A phenylalanine on a loop between two strands is the most distinctive residue of the site examined here, on a CdiI immunity protein domain-containing protein. All structures and binding outcomes below were computed, and none was measured in an assay.

Target sequence, possibly one domain of the protein: MIKLMPDYQCFPLWEYDEFGLVANLNPEDLPISKVLIDKLILWSDMYDETLCLDDPINSAFKSIQDERKFKLLGSELFDLLREELTGQYDVIYQS

Starting minibinder, 68 residues: NAYLNLLAYFLSQPNFSGALLDVAQEFRKEVEEMLESGEITEEEREERLREFKKMAERVEEEIAKARQ

Predicted starting complex, target first:
Amino acid sequence: MIKLMPDYQCFPLWEYDEFGLVANLNPEDLPISKVLIDKLILWSDMYDETLCLDDPINSAFKSIQDERKFKLLGSELFDLLREELTGQYDVIYQS
Amino acid sequence: NAYLNLLAYFLSQPNFSGALLDVAQEFRKEVEEMLESGEITEEEREERLREFKKMAERVEEEIAKARQ
């Protein structure tokens, strides 16, 4: 199972098995298009821009509009991942 | 207790999921080594992994609450 979930300074794709978290997956290692790989990397970069290194727990988007834009893009990536990985991986999304 | 120590550690990290992954990978390696040495059975390995999963899920829930 693959979870689409943003976190700081890592890939936004996580592998889970019956005992939980297994790996942080490089999109380039998945059987998906280059376009989707690039979109995942850009989306992860957008998340990294919110990181407050001095106080990481208080990292945030600059506005609610930016947050909504990020979540909308995440939903689009989730749909693309499910489509391109159909029959190979189950995909879940956690915004 | 181990739960509270894990939670405090993860709240201090910018990459909570990566930190949790590091702990999970080390735990899986330790349990696998115990199985290979005969210190535990396959049933005991699975039970230890299930208990770790439950604790990890609780930590993930608390991190999600803190980030709201």

The phenylalanine, target F19, lay against E46, L49, R50 and K53 of binder helix 3. Helix 2 ran from target D7 and W14 across the strand spanning target residues 21 to 24. Each variant was made from the incumbent, the best design up to that point, and compared with it.

## Variant 1: positions 45 and 67

Helix 3 received two changes, R to W at position 45 and R to K at position 67. R45 had only grazed target F19, while R67 had formed a salt bridge with target D7. The predicted effect was negative, and the variant could not be placed on the target with confidence. The shorter lysine or the bulky tryptophan may have been responsible.

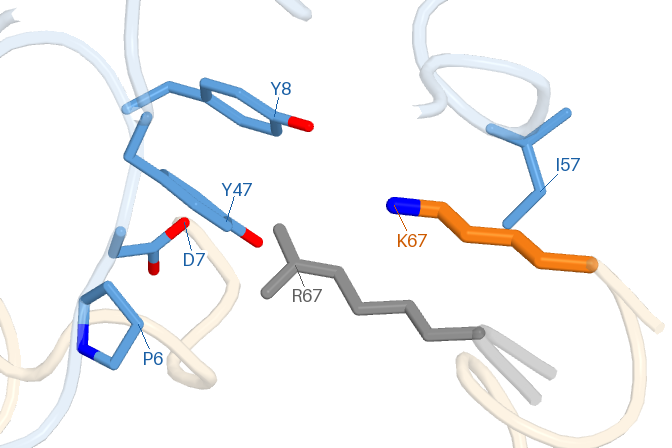
R to K at position 67, overlaid on the earlier pose, with the old side chain gray, the new one orange and target P6, D7, Y8, Y47 and I57 blue. In every panel, a dashed line is a polar contact in that particular model; the description keeps to bonds found in a majority of the models.

## Variant 2: position 17

The change was S to I at position 17, in helix 2, where serine had touched target D7 and W14 and hydrogen-bonded to D7 through both side chain and backbone. The modelled interface was about as good as before, so the starting design stayed. Isoleucine kept the backbone bond and reached target M5; the added packing perhaps only offset the lost hydroxyl bond.

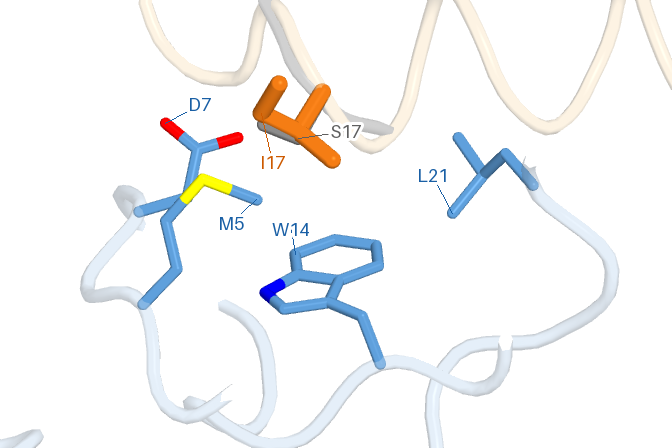
S to I at position 17, with target M5, D7, W14 and L21.

## Variant 3: positions 11 and 28

This variant combined L to K at position 11 with R to V at position 28. L11, in helix 1, had brushed target I57. R28, in helix 2, had formed a salt bridge with target D17 and hydrogen bonds to the backbone of target G20 and L21. By the model, the variant was less likely to bind. No reliable pose emerged. Valine cannot make arginine's polar contacts, although the pairing left the cause uncertain.

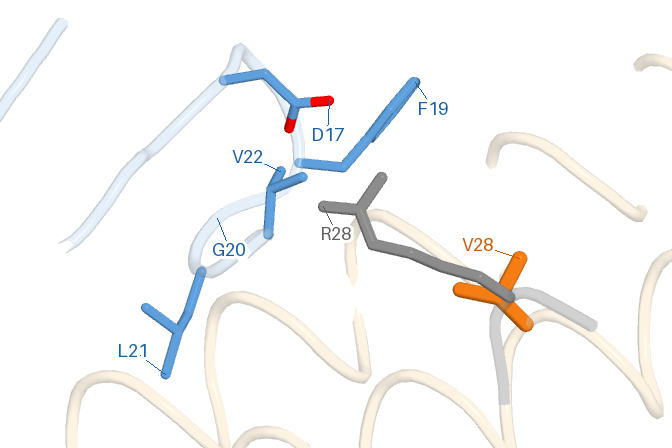
R to V at position 28, with target D17, F19, G20, L21 and V22.

## Variant 4: position 28

R to S at position 28 replaced only the arginine that held target D17, G20 and L21. The predicted effect was strongly negative, with no dependable placement of the binder. Serine was probably too short to reach this loop, and it lacked a charge to complement the aspartate.

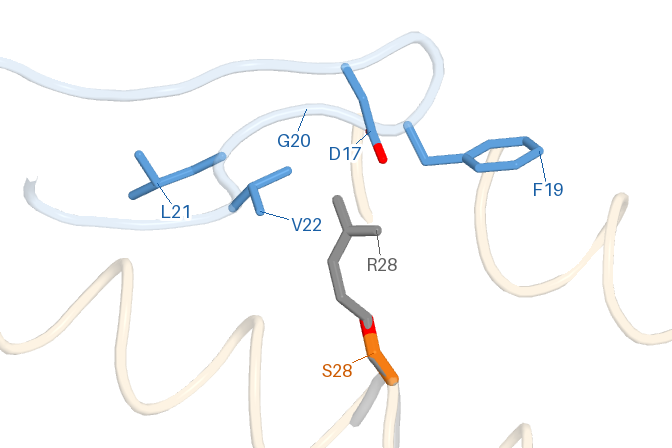
R to S at position 28, overlaid on the earlier pose, with target D17, F19, G20, L21 and V22.

## Variant 5: position 17

S to Q at position 17 replaced the serine beside target D7 and W14. The modelled interface improved, and this variant became the incumbent. Glutamine lay against target M5, D7 and W14, kept the backbone bond to D7 and added a hydrogen bond to target Y16. It apparently combined packing like isoleucine's with a useful polar tip. Elsewhere, binder E60 gained a salt bridge with target K3, while binder R67 lost its bridge to D7 and binder N15 its packing against target Y8.

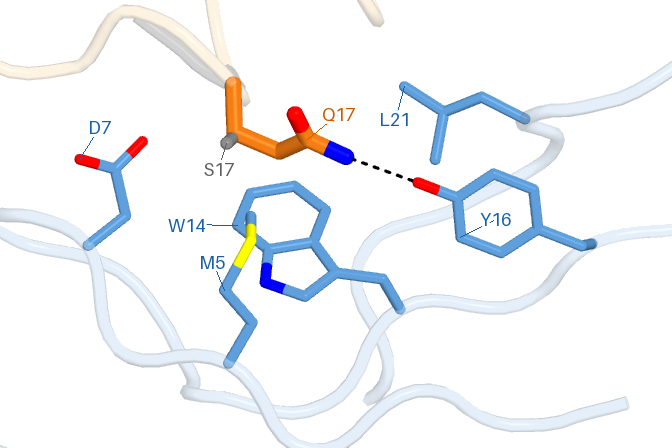
S to Q at position 17, with target M5, D7, W14, Y16 and L21.

## Variant 6: position 15

In the loop before helix 2, N to S at position 15 altered a residue hydrogen-bonded to the backbone of target Y8. The predicted effect was neutral, and the change was not kept. Serine preserved that bond and added one to target D7, suggesting that either small polar residue could serve.

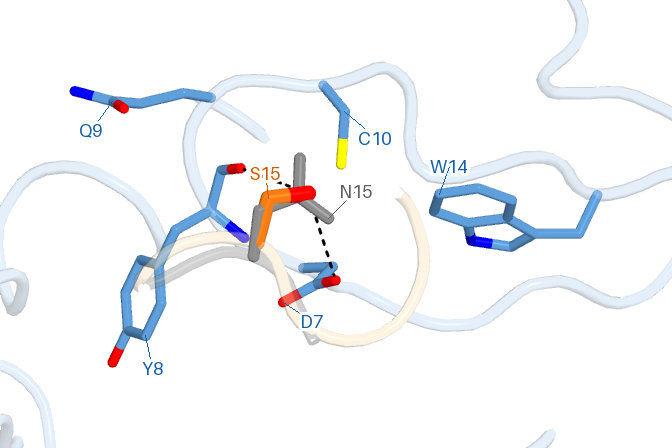
N to S at position 15, with target D7, Y8, Q9, C10 and W14.

## Variant 7: position 53

K to N at position 53 shortened a helix 3 side chain that had rested on target E18 and F19 and bonded to the E18 backbone. The model rated binding about equally likely, and the incumbent stood. Asparagine retained only the F19 contact, so the contacts with E18 appeared dispensable.

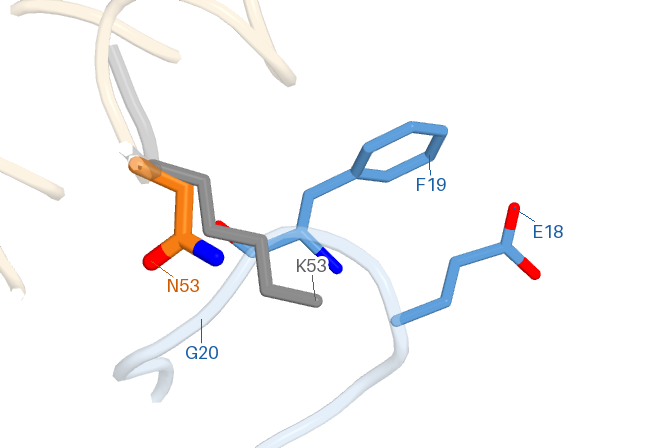
K to N at position 53, with target E18, F19 and G20.

## Variant 8: positions 25 and 53

Q to E at position 25 accompanied K to G at position 53. Q25, in helix 2, had hydrogen-bonded to the backbone of target V22, and K53 had touched target E18 and F19. The modelled interface held roughly level, and neither change was adopted. Both new residues made only marginal contact, and binder R28 lost its links to target D17 and G20. New packing, including binder F16 on target M5 and binder Q17 on target L21, may have compensated.

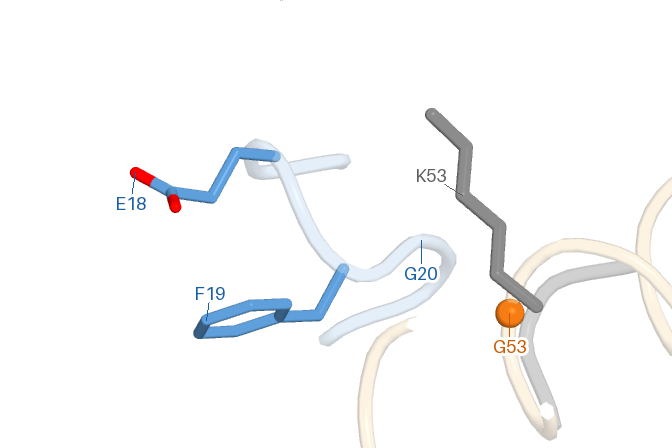
K to G at position 53, with target E18, F19 and G20.

## Variant 9: position 54

K to E at position 54 reversed a charge on helix 3, at a residue with no persistent target contact. Predicted binding was essentially unchanged, and lysine was retained. Glutamate did not engage the target either, which probably explained the tolerance.

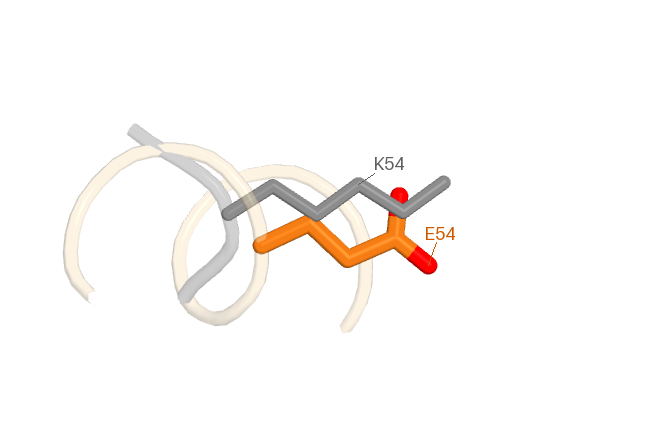
K to E at position 54, with no target residue near enough to draw.

## Variant 10: position 25

Q to K at position 25 replaced the glutamine bonded to the backbone of target V22. The predicted effect was negligible, leaving the incumbent in place. Lysine merely skimmed V22, as glutamate had, suggesting that the hydrogen bond mattered little or was offset by the packing that binder F16 and Q17 again gained.

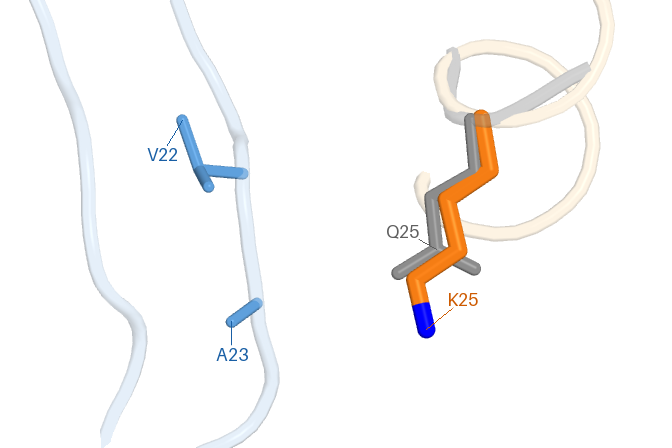
Q to K at position 25, with target V22 and A23.

## Variant 11: positions 28 and 50

The changes were R to M at position 28 and R to F at position 50. R28 had engaged target D17, G20 and L21, and R50 had flanked target F19. The variant was far less likely to bind, by the model, and had no trustworthy pose. Methionine's lack of charge and hydrogen-bond donors was a plausible cause, consistent with variant 4, though position 50 may have contributed.

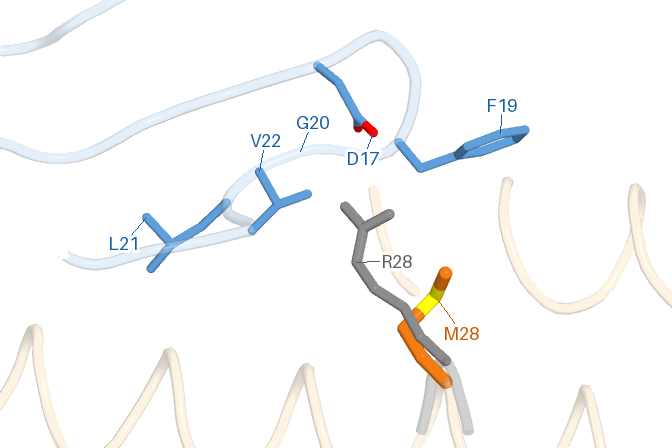
R to M at position 28, with target D17, F19, G20, L21 and V22.

## Variant 12: position 16

At the start of helix 2, F to R at position 16 replaced a residue whose backbone bonded to target D7. The predicted effect was positive, and the variant, which also carried Q17, became the incumbent. Arginine kept the same backbone bond, while binder E60 gained packing against target Y16 and binder R67 bonded to the backbone of target P6. A positive charge may have suited this acidic target, although R16 formed no salt bridge with it.

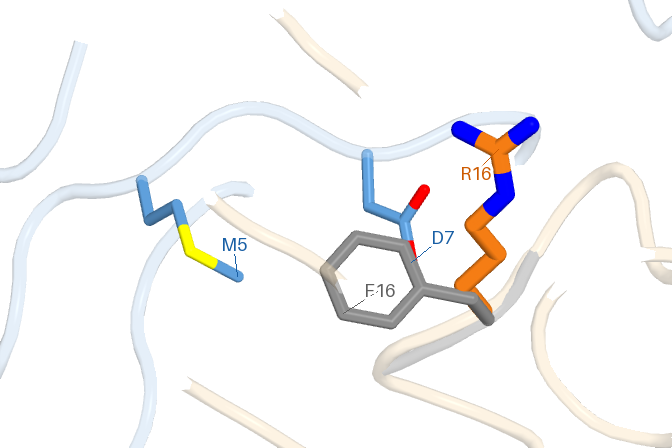
F to R at position 16, with target M5 and D7.

## Variant 13: position 24

A to G at position 24 removed a helix 2 methyl group that had lightly touched target L21. The modelled interface deteriorated. Glycine made no lasting contact, and binder R28, one turn away, lost its bonds to the backbone of target G20 and L21. The flexible glycine may have loosened the helix that positioned this arginine.

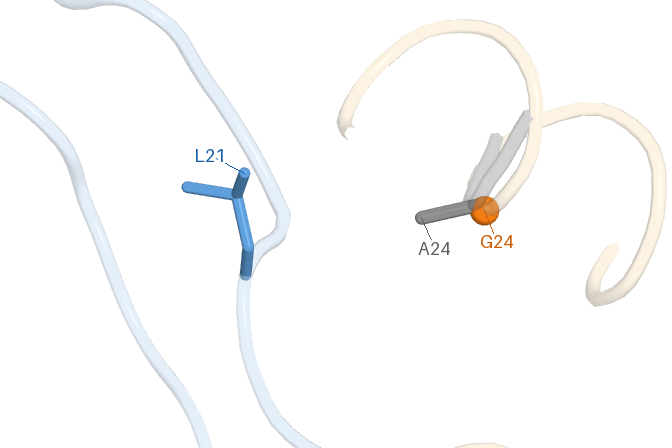
A to G at position 24, with target L21.

## Variant 14: position 11

L to D at position 11 put a charge in helix 1, where the incumbent's leucine had no stable target contact. The model found binding neither more nor less likely, and the change was dropped. Aspartate also stayed off the target, and binder G18 lost a backbone bond to target D7 at no evident cost.

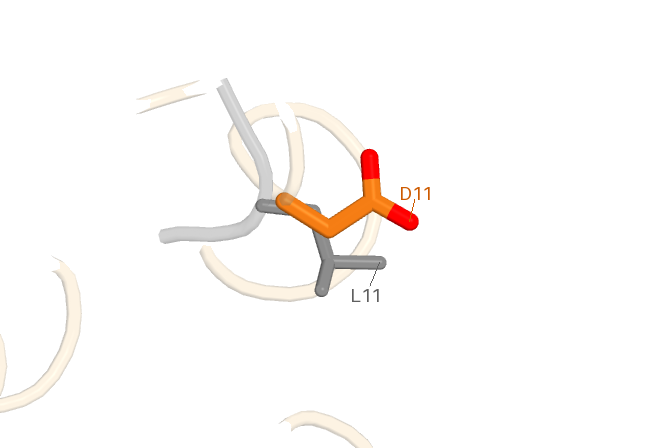
L to D at position 11, with no target residue close enough to show.

## Variant 15: positions 10 and 11

F to V at position 10 and L to S at position 11 shrank two helix 1 residues, neither in sustained contact with the target. The modelled interface improved greatly, and both changes entered the incumbent. The contacts did not explain this: neither new residue engaged the target, and hydrogen bonds from binder N15 to target Y8 and from binder R16 to target D7 disappeared. Smaller side chains may have let the helices settle differently, but neither change was tried alone.

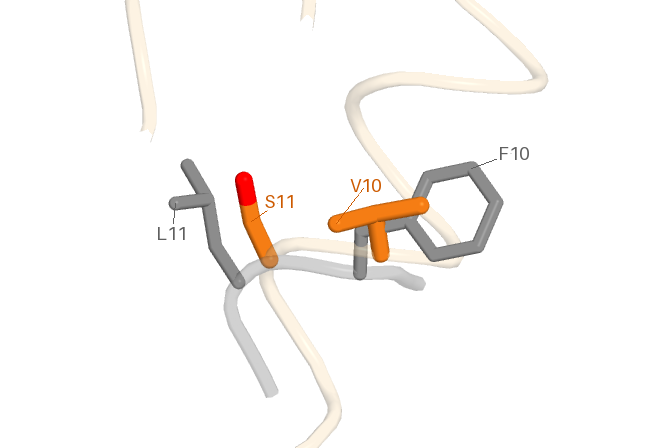
F to V at position 10 and L to S at position 11, with no target residue within drawing range.

## Variant 16: positions 16 and 20

Helix 2 received R to Q at position 16 and L to F at position 20. In the incumbent, R16 had only slight contact with target D7, while binder L20 sat against target L21. Binding became less likely, by the model. The new residues kept similar contacts, but binder E46 lost its packing against target F19 and binder R67 a hydrogen bond to target Y47. Either the lost charge or the larger ring could have shifted the fit.

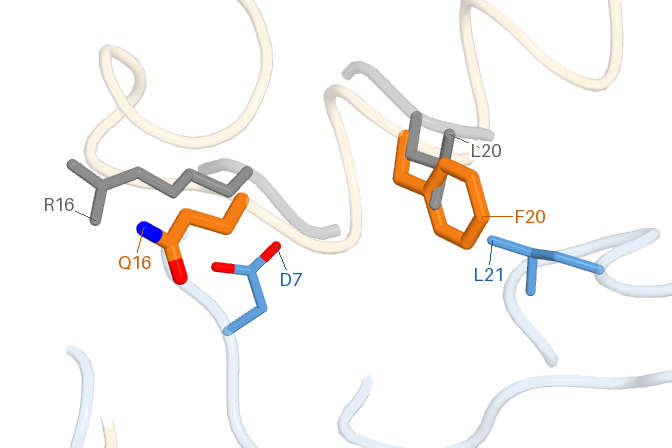
R to Q at position 16 and L to F at position 20, with target D7 and L21.

## Variant 17: position 17

Q to N at position 17 took one methylene from the side chain that touched target M5, D7 and W14 and bonded to target Y16. The modelled interface deteriorated sharply. Asparagine kept M5, W14 and the backbone bond to D7, but lost the D7 packing and the Y16 bond; binder R67 also released target Y47. The shorter amide probably could not reach Y16.

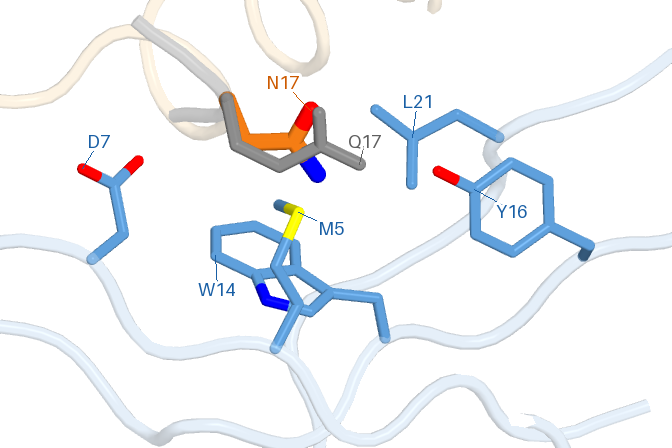
Q to N at position 17, with target M5, D7, W14, Y16 and L21.

## Variant 18: positions 16 and 17

R to K at position 16 was paired with Q to N at position 17. R16 had grazed target D7, and Q17 had contacted target M5, D7, W14 and Y16. The predicted effect was negative. N17 again missed Y16, and binder P14, G18 and R67 each lost a contact. Binder K16 made a backbone bond to D7 and binder N15 regained its bond to target Y8. Lysine may have softened the larger loss seen with asparagine alone.

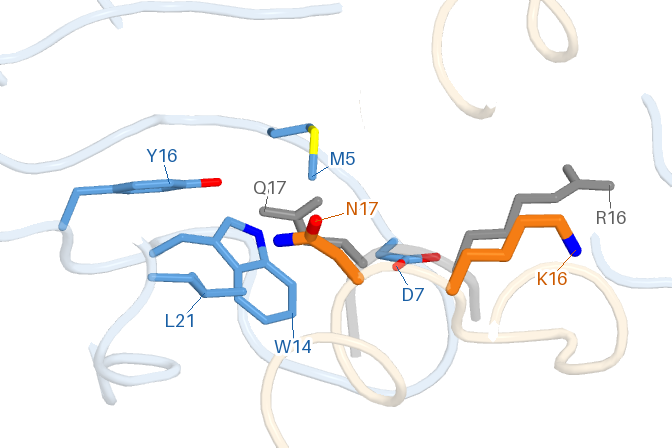
R to K at position 16 and Q to N at position 17, with target M5, D7, W14, Y16 and L21.

## The best design and what the predictions favored

Variant 15 was the best overall and, by the model, far more likely to bind than the start. It carried V10, S11, R16 and Q17, and its interface was predicted with confidence.

Final sequence: NAYLNLLAYVSSQPNRQGALLDVAQEFRKEVEEMLESGEITEEEREERLREFKKMAERVEEEIAKARQ

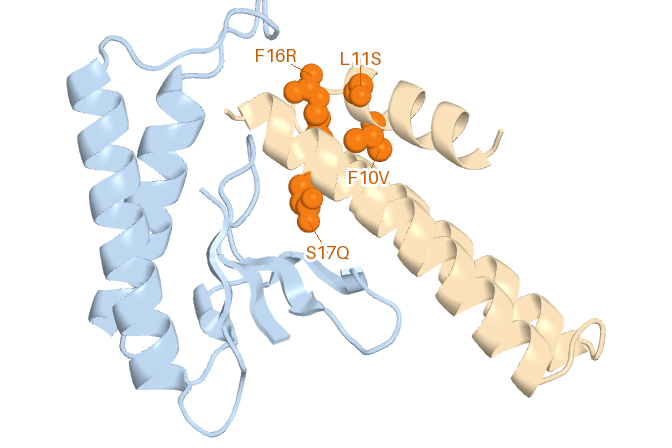
The final complex, with the target pale blue, the binder pale orange and side chains that differ from the start as orange spheres.

The predictions favored two long polar side chains on binder helix 2. Glutamine at position 17 lay against target M5, D7 and W14 while reaching Y16, and arginine at position 28 paired with target D17 and the backbone of target residues 19 to 21. Between them, binder L20 and L21 covered the target strand beginning at residue 21. On helix 3, E46, L49, R50 and K53 surrounded target F19, E60 met target K3 and Y16, and R67 met target M5, P6 and Y47, although most of these positions were never varied alone.

The model also preferred arginine to phenylalanine at binder position 16, and the smaller pair V10 and S11 in helix 1, while positions 15, 25, 53 and 54 tolerated the changes tried. It disfavored replacing R28, shortening Q17 to asparagine and placing glycine at position 24, as well as the binder pairs W45 with K67 and Q16 with F20.